A glutamine projects from a helix of the quinol monooxygenase YgiN from Roseateles, the target of this nanobody design. The site continues along the helix over a leucine and several alanines, then reaches a neighbouring loop and strand.

The target sequence is: MSEPAEVELYVYYKLAGAQRQAALAAFAAACQGLSEPRPRLLLRQDEDPATALETWMEIHTGPRAEQTEAALATALAPFVQGGQRHIERFVPLSPLTSA

The starting nanobody is: QVQLQESGGGLVQAGGSLRLSCTTSGFTSDSYIMSWFRQAPGEEREFVGAIDSRDGSTDYADSVKGRFTISRDNAKNTFYLQMNSLKTEDTAVYYCARTDLYENGGWDLVWGQGTQVTVSS

The predicted pose of the binder on its target:
Amino acid sequence: MSEPAEVELYVYYKLAGAQRQAALAAFAAACQGLSEPRPRLLLRQDEDPATALETWMEIHTGPRAEQTEAALATALAPFVQGGQRHIERFVPLSPLTSA
Amino acid sequence: QVQLQESGGGLVQAGGSLRLSCTTSGFTSDSYIMSWFRQAPGEEREFVGAIDSRDGSTDYADSVKGRFTISRDNAKNTFYLQMNSLKTEDTAVYYCARTDLYENGGWDLVWGQGTQVTVSS
């Protein structure tokens, strides 16, 4: 395992499906000019369609993950339902299991 | 290799209409969102509207709803912004942008160079 621990951020929130296009535009624009790697963007597939909500997951890696996440929190704030942006932090398991 | 080219900007009187075009080339994905943004002098770039390639659904900023319409002509690889009932506050440089979406959760963003729209009273 490399010496630096790499924290990964798993960030999820709900937004109105009707605003998907505007939210994606804000997401992509906020990432413009930021260093690689870019966060991955995923859509929850088992959502109840009657709610008219979508759940997005951002997956941030690399040494600037927290800076990129902070920029996206700001850019997406107008879209996030209830202001509830959930952030979970993970590190690779392998250094702990190979001791 | 990929390109977006806007055209159709110009000078128009308030109350008038104008159609902007965004011609695309070099793209291979069929899962993308085409967007229009605008930027007035001294302002931040503002979302105008977008169309999702997958289901054709559209969304518009409140300031333009009912006046602007996005459409596409797949045979010409061209997207349009039809602007009706123009107001002086619509004066801006208009940009098209394309966000490609990939199955692995990756994405790419490409901007056009912009076209000036000036609405005179």

All structures and outcomes here are computed predictions, and none has been tested by experiment. Residues are numbered sequentially along each chain, without an antibody numbering scheme. Each candidate is made by changing the template, meaning the best nanobody so far.

Which better describes the candidate with T99Y and G105V, a stronger binder than the template or a weaker one? A far weaker one, by prediction. In the template's CDR3, Thr99 rests against target Leu24, and Gly105 makes a backbone-to-backbone hydrogen bond with target Leu41. The candidate cannot be placed reliably on the target, so its contacts are unknown. Tyrosine may be too large for the space beside the helix, or valine may disturb a close backbone approach that glycine allows. Neither change is kept.

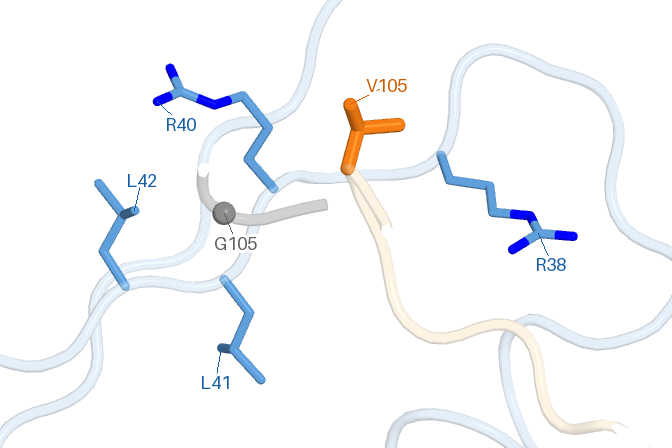
G105V, laid onto the template's pose near target Arg38, Arg40, Leu41 and Leu42, with the old side chain gray, the new one orange and target residues blue. These views use one predicted model apiece and draw its polar contacts as dashes; the description keeps to bonds found in a majority of the models.

Is a candidate with I33P and L101V worth synthesizing for tighter binding? No, it is predicted to bind worse. In CDR1, Ile33 touches target Gln21 and Leu24, whereas proline reaches only Gln21. In CDR3, Val101 still meets target Leu24. Contacts appear with target Ala28 and Gln32, but CDR2 loses its salt bridge to target Arg20 and some of its hold on Gln21. Proline, which restricts the backbone and lacks an amide hydrogen, may shift the neighbouring loop. The template stays.

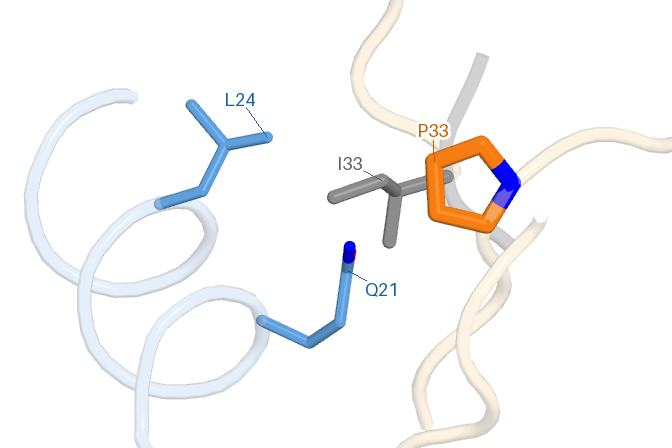
I33P beside target Gln21 and Leu24.

If we introduce D59N and T99I, should the binder improve? Yes, improvement is expected. In CDR2, Asp59 simply lies against target Gln21. Asparagine keeps that contact and adds hydrogen bonds to the backbone of target Ala18 and Ala22, plausibly because its amide can donate where a carboxylate only accepts. In CDR3, Ile99 extends threonine's contact with target Leu24 to Ala25 and Ala28, a nonpolar patch suited to a hydrocarbon side chain. Either change could be responsible, and both enter the template.

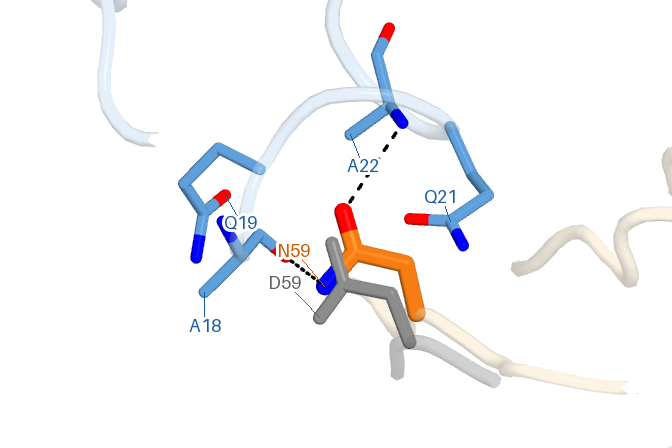
D59N among target Ala18, Gln19, Gln21 and Ala22.

Is it true that S31Y and L101I would leave binding unaffected? No, predicted binding rises. Ser31 in CDR1 has no lasting contact, but the longer tyrosine reaches target Arg20 and hydrogen-bonds to it. Ile101 in CDR3 sits against target Leu24, as leucine does. The new bond is the more visible explanation, although a better fit of isoleucine may contribute. Both changes are carried forward.

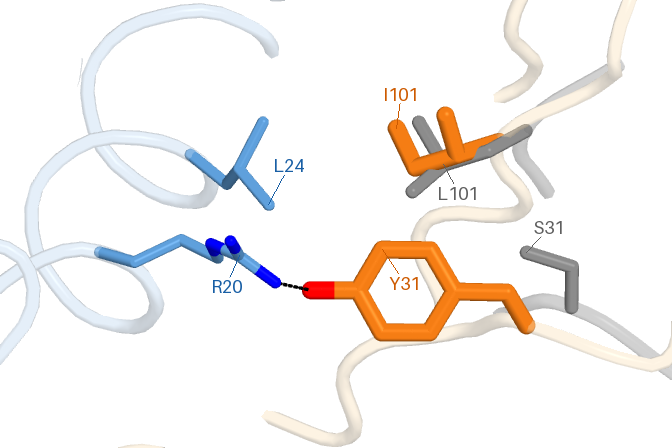
L101I and S31Y with target Arg20 and Leu24.

Do S35F and W107F make a stronger binder than the template, or a weaker one? The prediction is a weaker one. In CDR1, Ser35 only grazes target Ala25, while phenylalanine lies against Leu24 and Ala25. In CDR3, Phe107 keeps much of tryptophan's packing but loses target Ala28 and the hydrogen bonds to Arg38 and Pro39. The salt bridge from binder Asp108 to target Arg38 also goes. The smaller ring, with no indole NH, probably suits this spot less well, though added bulk at binder position 35 may also interfere. Both are discarded.

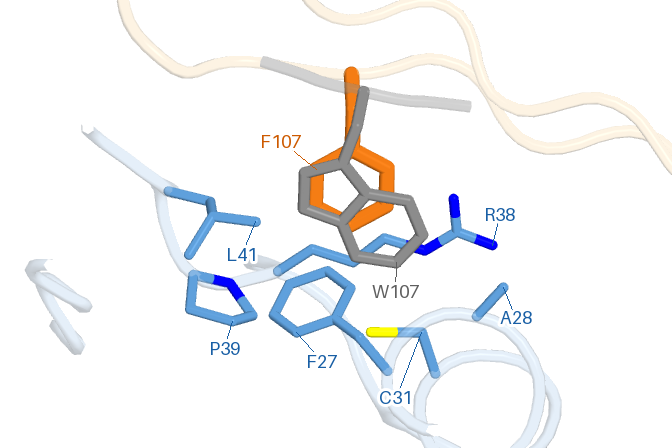
W107F among target Phe27, Ala28, Cys31, Arg38, Pro39 and Leu41.

If tighter binding is the goal, is the I33V and S57A candidate worth making? Yes, the prediction suggests so. Val33 in CDR1 preserves isoleucine's contacts with target Gln21 and Leu24, and position 57 in CDR2 only brushes Gln21 before and after. The gains lie nearby, where binder Asp52 now touches and hydrogen-bonds to target Gln21, and binder Asn59 bonds to that glutamine's backbone. Smaller side chains may let CDR2 settle more closely. This candidate becomes the template.

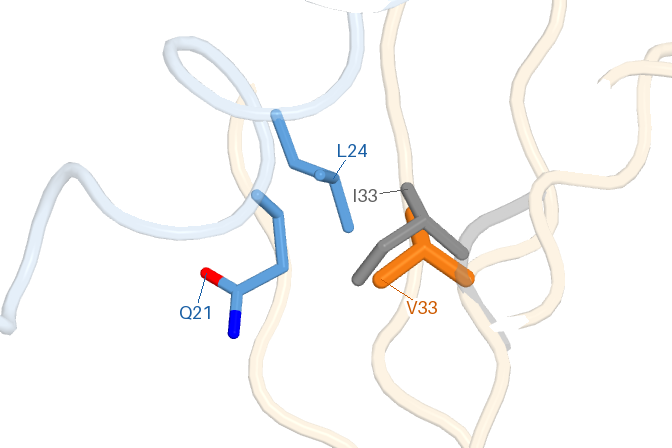
I33V beside target Gln21 and Leu24.

Should we expect Y31F, I51H and D52T to improve the binder? No, expect a steep decline. Without the hydroxyl, binder Phe31 loses the bond to target Arg20. In CDR2, His51 gives up isoleucine's faint contact with target Gln21, and Thr52 keeps a hydrogen bond to it but loses aspartate's packing. Binder Asn59 also lets go of the backbone of target Gln21 and Ala22. The damage seems spread across this polar network, and the template is retained.

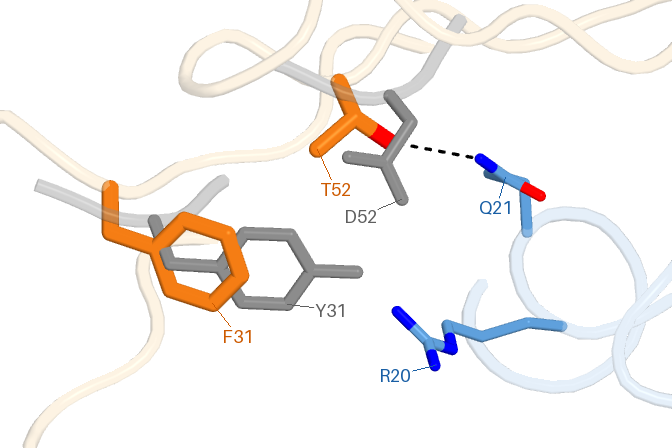
D52T and Y31F with target Arg20 and Gln21.

Would binding be unaffected by Y31A and N104I? No, it is predicted to drop sharply. Binder Ala31 cannot replace tyrosine's bond to target Arg20. Binder Asp52 also loses target Gln21, and framework Phe37 loses target Ala29. In CDR3, Ile104 keeps the hydrogen bond to target Arg40, which uses the binder's backbone. This points toward the missing tyrosine, without excluding a cost from the nonpolar isoleucine. Neither change is adopted.

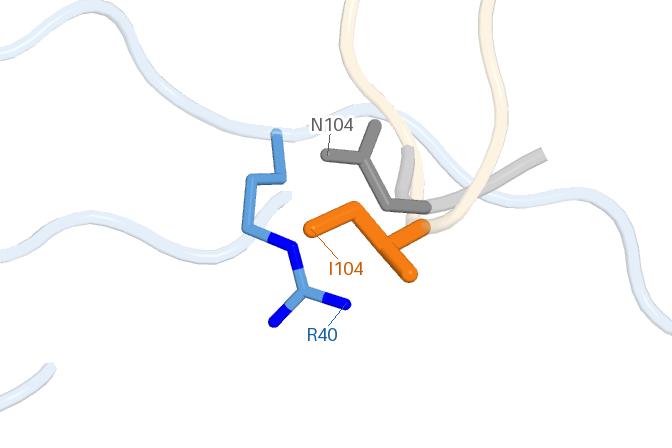
N104I beside target Arg40.

Is the candidate with I51D, W107F and L109H a stronger or a weaker binder than the template? It is modelled as much weaker. In CDR3, Phe107 again loses target Ala28 and the bond to the Pro39 backbone, while His109 adds target Gln32 to leucine's contact with Ala28. Binder Asp51, like isoleucine, hardly meets target Gln21, but it puts a charge where nanobodies usually bury a side chain. That may unsettle CDR2, whose Asp52 and Asn59 both lose hydrogen bonds. The template stands.

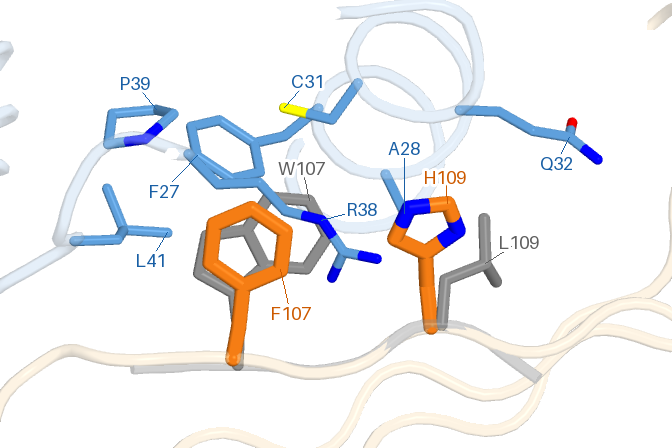
W107F and L109H with target residues including Phe27, Ala28, Gln32, Arg38 and Pro39.

Would M34E, S53G and R54E repay synthesis as a route to tighter binding? Probably yes, since predicted binding improves. Position 34 in CDR1 and positions 53 and 54 in CDR2 have no persistent target contact before or after, so direct contacts do not explain the result. Binder Asn59 does gain a hydrogen bond to target Gln21. Glycine might relax the loop, or the added negative charge might suit target Arg20. All three changes join the template.

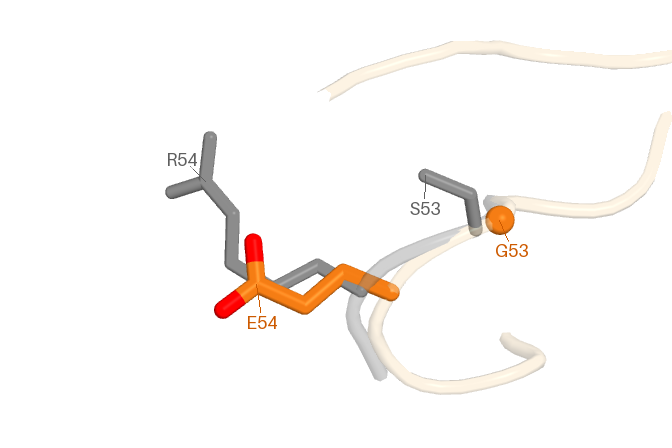
R54E and S53G, with no target residue close enough to draw.

If Y31W and N59Y are introduced, should binding improve? No, a large decline is expected. Binder Trp31 lies against target Arg20 and Leu24 but lacks tyrosine's hydrogen bond. Binder Tyr59 bonds to target Gln19 and touches Ala22, yet gives up asparagine's bonds to the helix backbone and to Gln21. Binder Asp52 loses its bond to that glutamine too. Larger rings appear to be poor substitutes for well-placed polar groups, and the template is unchanged.

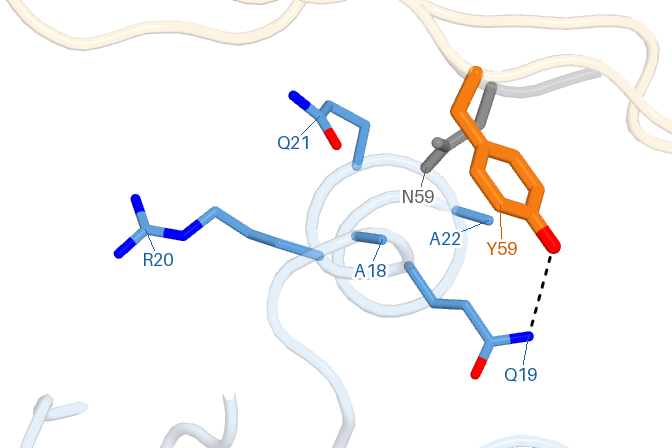
N59Y beside the target stretch from Ala18 to Ala22.

Is it true that E34M and N59D make no difference to binding? No, computed binding falls. Both restore starting residues. Binder position 34 stays out of contact, while Asp59 loses all of asparagine's hydrogen bonds to the target and touches only Ala22. A carboxylate is probably a poor partner for backbone carbonyls, although an indirect effect of methionine remains possible. The template keeps Glu34 and Asn59.

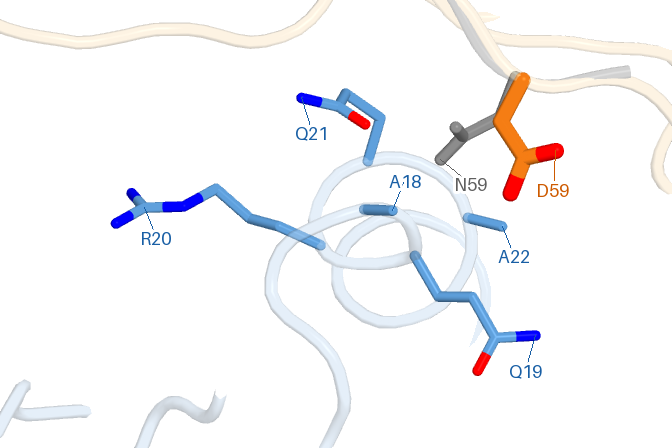
N59D with target Ala18, Gln19, Arg20, Gln21 and Ala22.

Which describes the A50G and A57Y candidate, stronger than the template or weaker? Far weaker, according to the prediction. In CDR2, Ala50 rests its methyl group on target Gln21, which glycine scarcely reaches. Tyr57 goes beyond alanine's marginal contact, touching target Ala18 and bonding through its own backbone to Gln21. However, binder Asn59 loses target Gln19 and its bond to the Gln21 backbone, and binder Phe37 loses target Ala29. Redistributing bulk may displace the helix from its seat. Neither change survives.

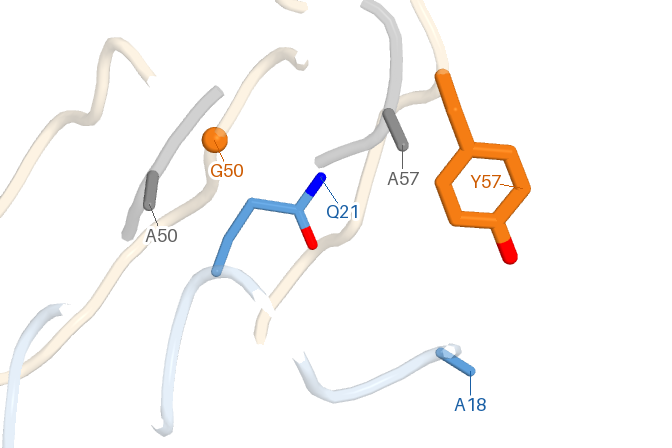
A57Y and A50G with target Ala18 and Gln21.

Is N59D with N104D worth synthesizing for a tighter grip? No, it is expected to bind worse. Binder Asp104 preserves the backbone bond to target Arg40, but Asp59 again trades asparagine's network for a contact with target Ala22 alone. Seeing the same loss with a different companion change strengthens the inference that binder position 59 needs its amide. The template remains.

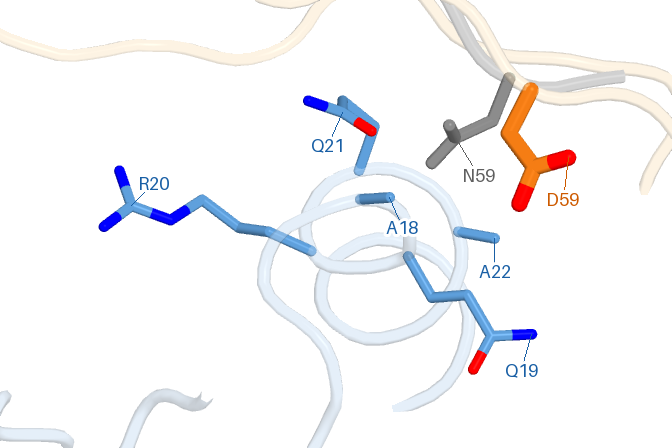
N59D facing target residues Ala18 through Ala22.

Should the binder improve with N104S and L109H? No, expect a decline. In CDR3, Ser104 retains the backbone bond to target Arg40. His109 stays against target Ala28, as leucine does, and adds a hydrogen bond to its backbone. Elsewhere, binder Tyr31 gains target Leu24 while Ile101 loses it, and binder Asn59 loses packing and a hydrogen bond with target Gln21. The new bond apparently fails to repay these shifts, so both changes are dropped.

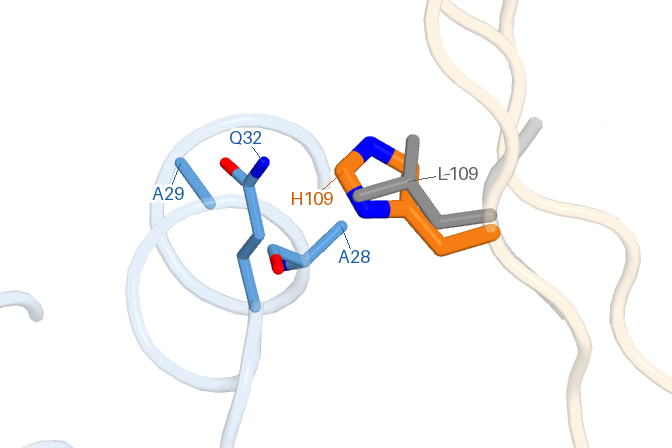
L109H beside target Ala28, Ala29 and Gln32.

Would Y31H and I99V leave binding as it is? No, modelled binding drops. Binder Tyr31 both bonds to and rests on target Arg20, whereas the shorter histidine holds no stable contact. Val99 in CDR3 keeps isoleucine's contacts with target Leu24 and Ala28, though binder Asn59 no longer lies against target Gln21. Lost reach in CDR1 is the likelier cause, but the changes are not separated. The template is kept.

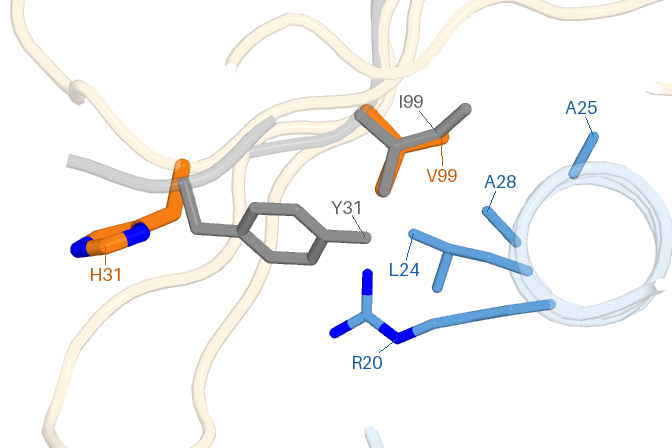
I99V and Y31H with target Arg20, Leu24, Ala25 and Ala28.

Do Y31S and N59D give a stronger binder or a weaker one? A much weaker one is predicted. Binder Ser31 loses target Arg20, binder Asp59 keeps only target Ala22, and binder Asp52 loses its bond to target Gln21. The fall is larger than in the other N59D candidates, which fits Tyr31 and Asn59 each contributing. Neither change is retained.

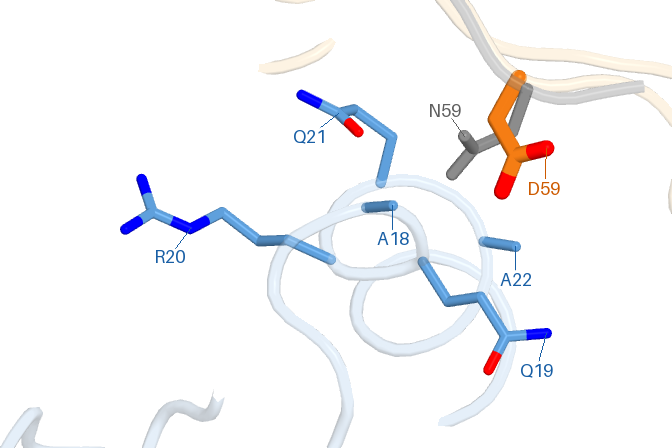
N59D near target Ala18, Gln19, Arg20, Gln21 and Ala22.

The best design overall carries S31Y, I33V, M34E, S53G, R54E, S57A, D59N, T99I and L101I. It is predicted to bind far better than the starting nanobody, and its interface is modelled with confidence.

Its sequence is: QVQLQESGGGLVQAGGSLRLSCTTSGFTSDYYVESWFRQAPGEEREFVGAIDGEDGATNYADSVKGRFTISRDNAKNTFYLQMNSLKTEDTAVYYCARIDIYENGGWDLVWGQGTQVTVSS

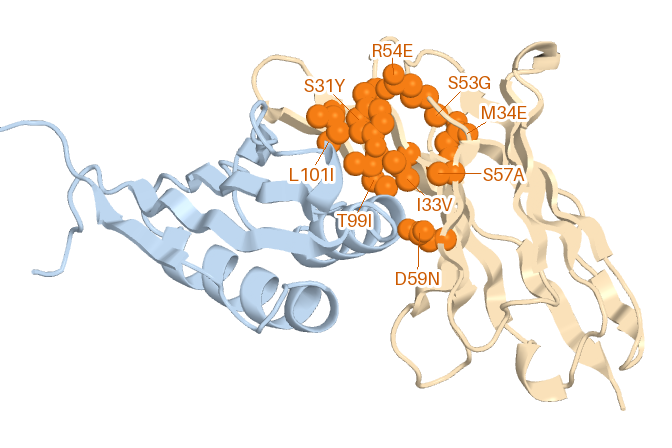
The final complex, with the target pale blue, the binder pale orange and side chains that differ from the start as orange spheres.

At the polar end of the target helix, the predictions favor precise hydrogen bonding. Binder Tyr31 offers a long reach and a hydroxyl to target Arg20, and binder Asn59 offers a neutral amide to target Gln21 and the nearby backbone. Binder Asp52 and the compact Val33 and Ala50 surround that same glutamine. Along the target's nonpolar face, from Leu24 to Ala29, they favor aliphatic side chains at binder positions 99, 101 and 109, beside framework Phe37 and Phe47. At the far end, the favored designs keep binder Gly105 paired with target Leu41, binder Trp107 between the helix and loop, binder Asp108 against target Arg38, and binder Trp111 against target Gln32.

Because the changes come in groups, individual blame remains an inference. With that limit, the predictions advise against replacing binder Tyr31, Asn59 or Trp107, and against proline at binder position 33, polar residues at 51 or histidine at 109. They also disfavor adding bulk at 99 and 105 together, or moving it from 50 to 57. A new contact is a poor bargain here when it costs the hydrogen bonds around target Gln21.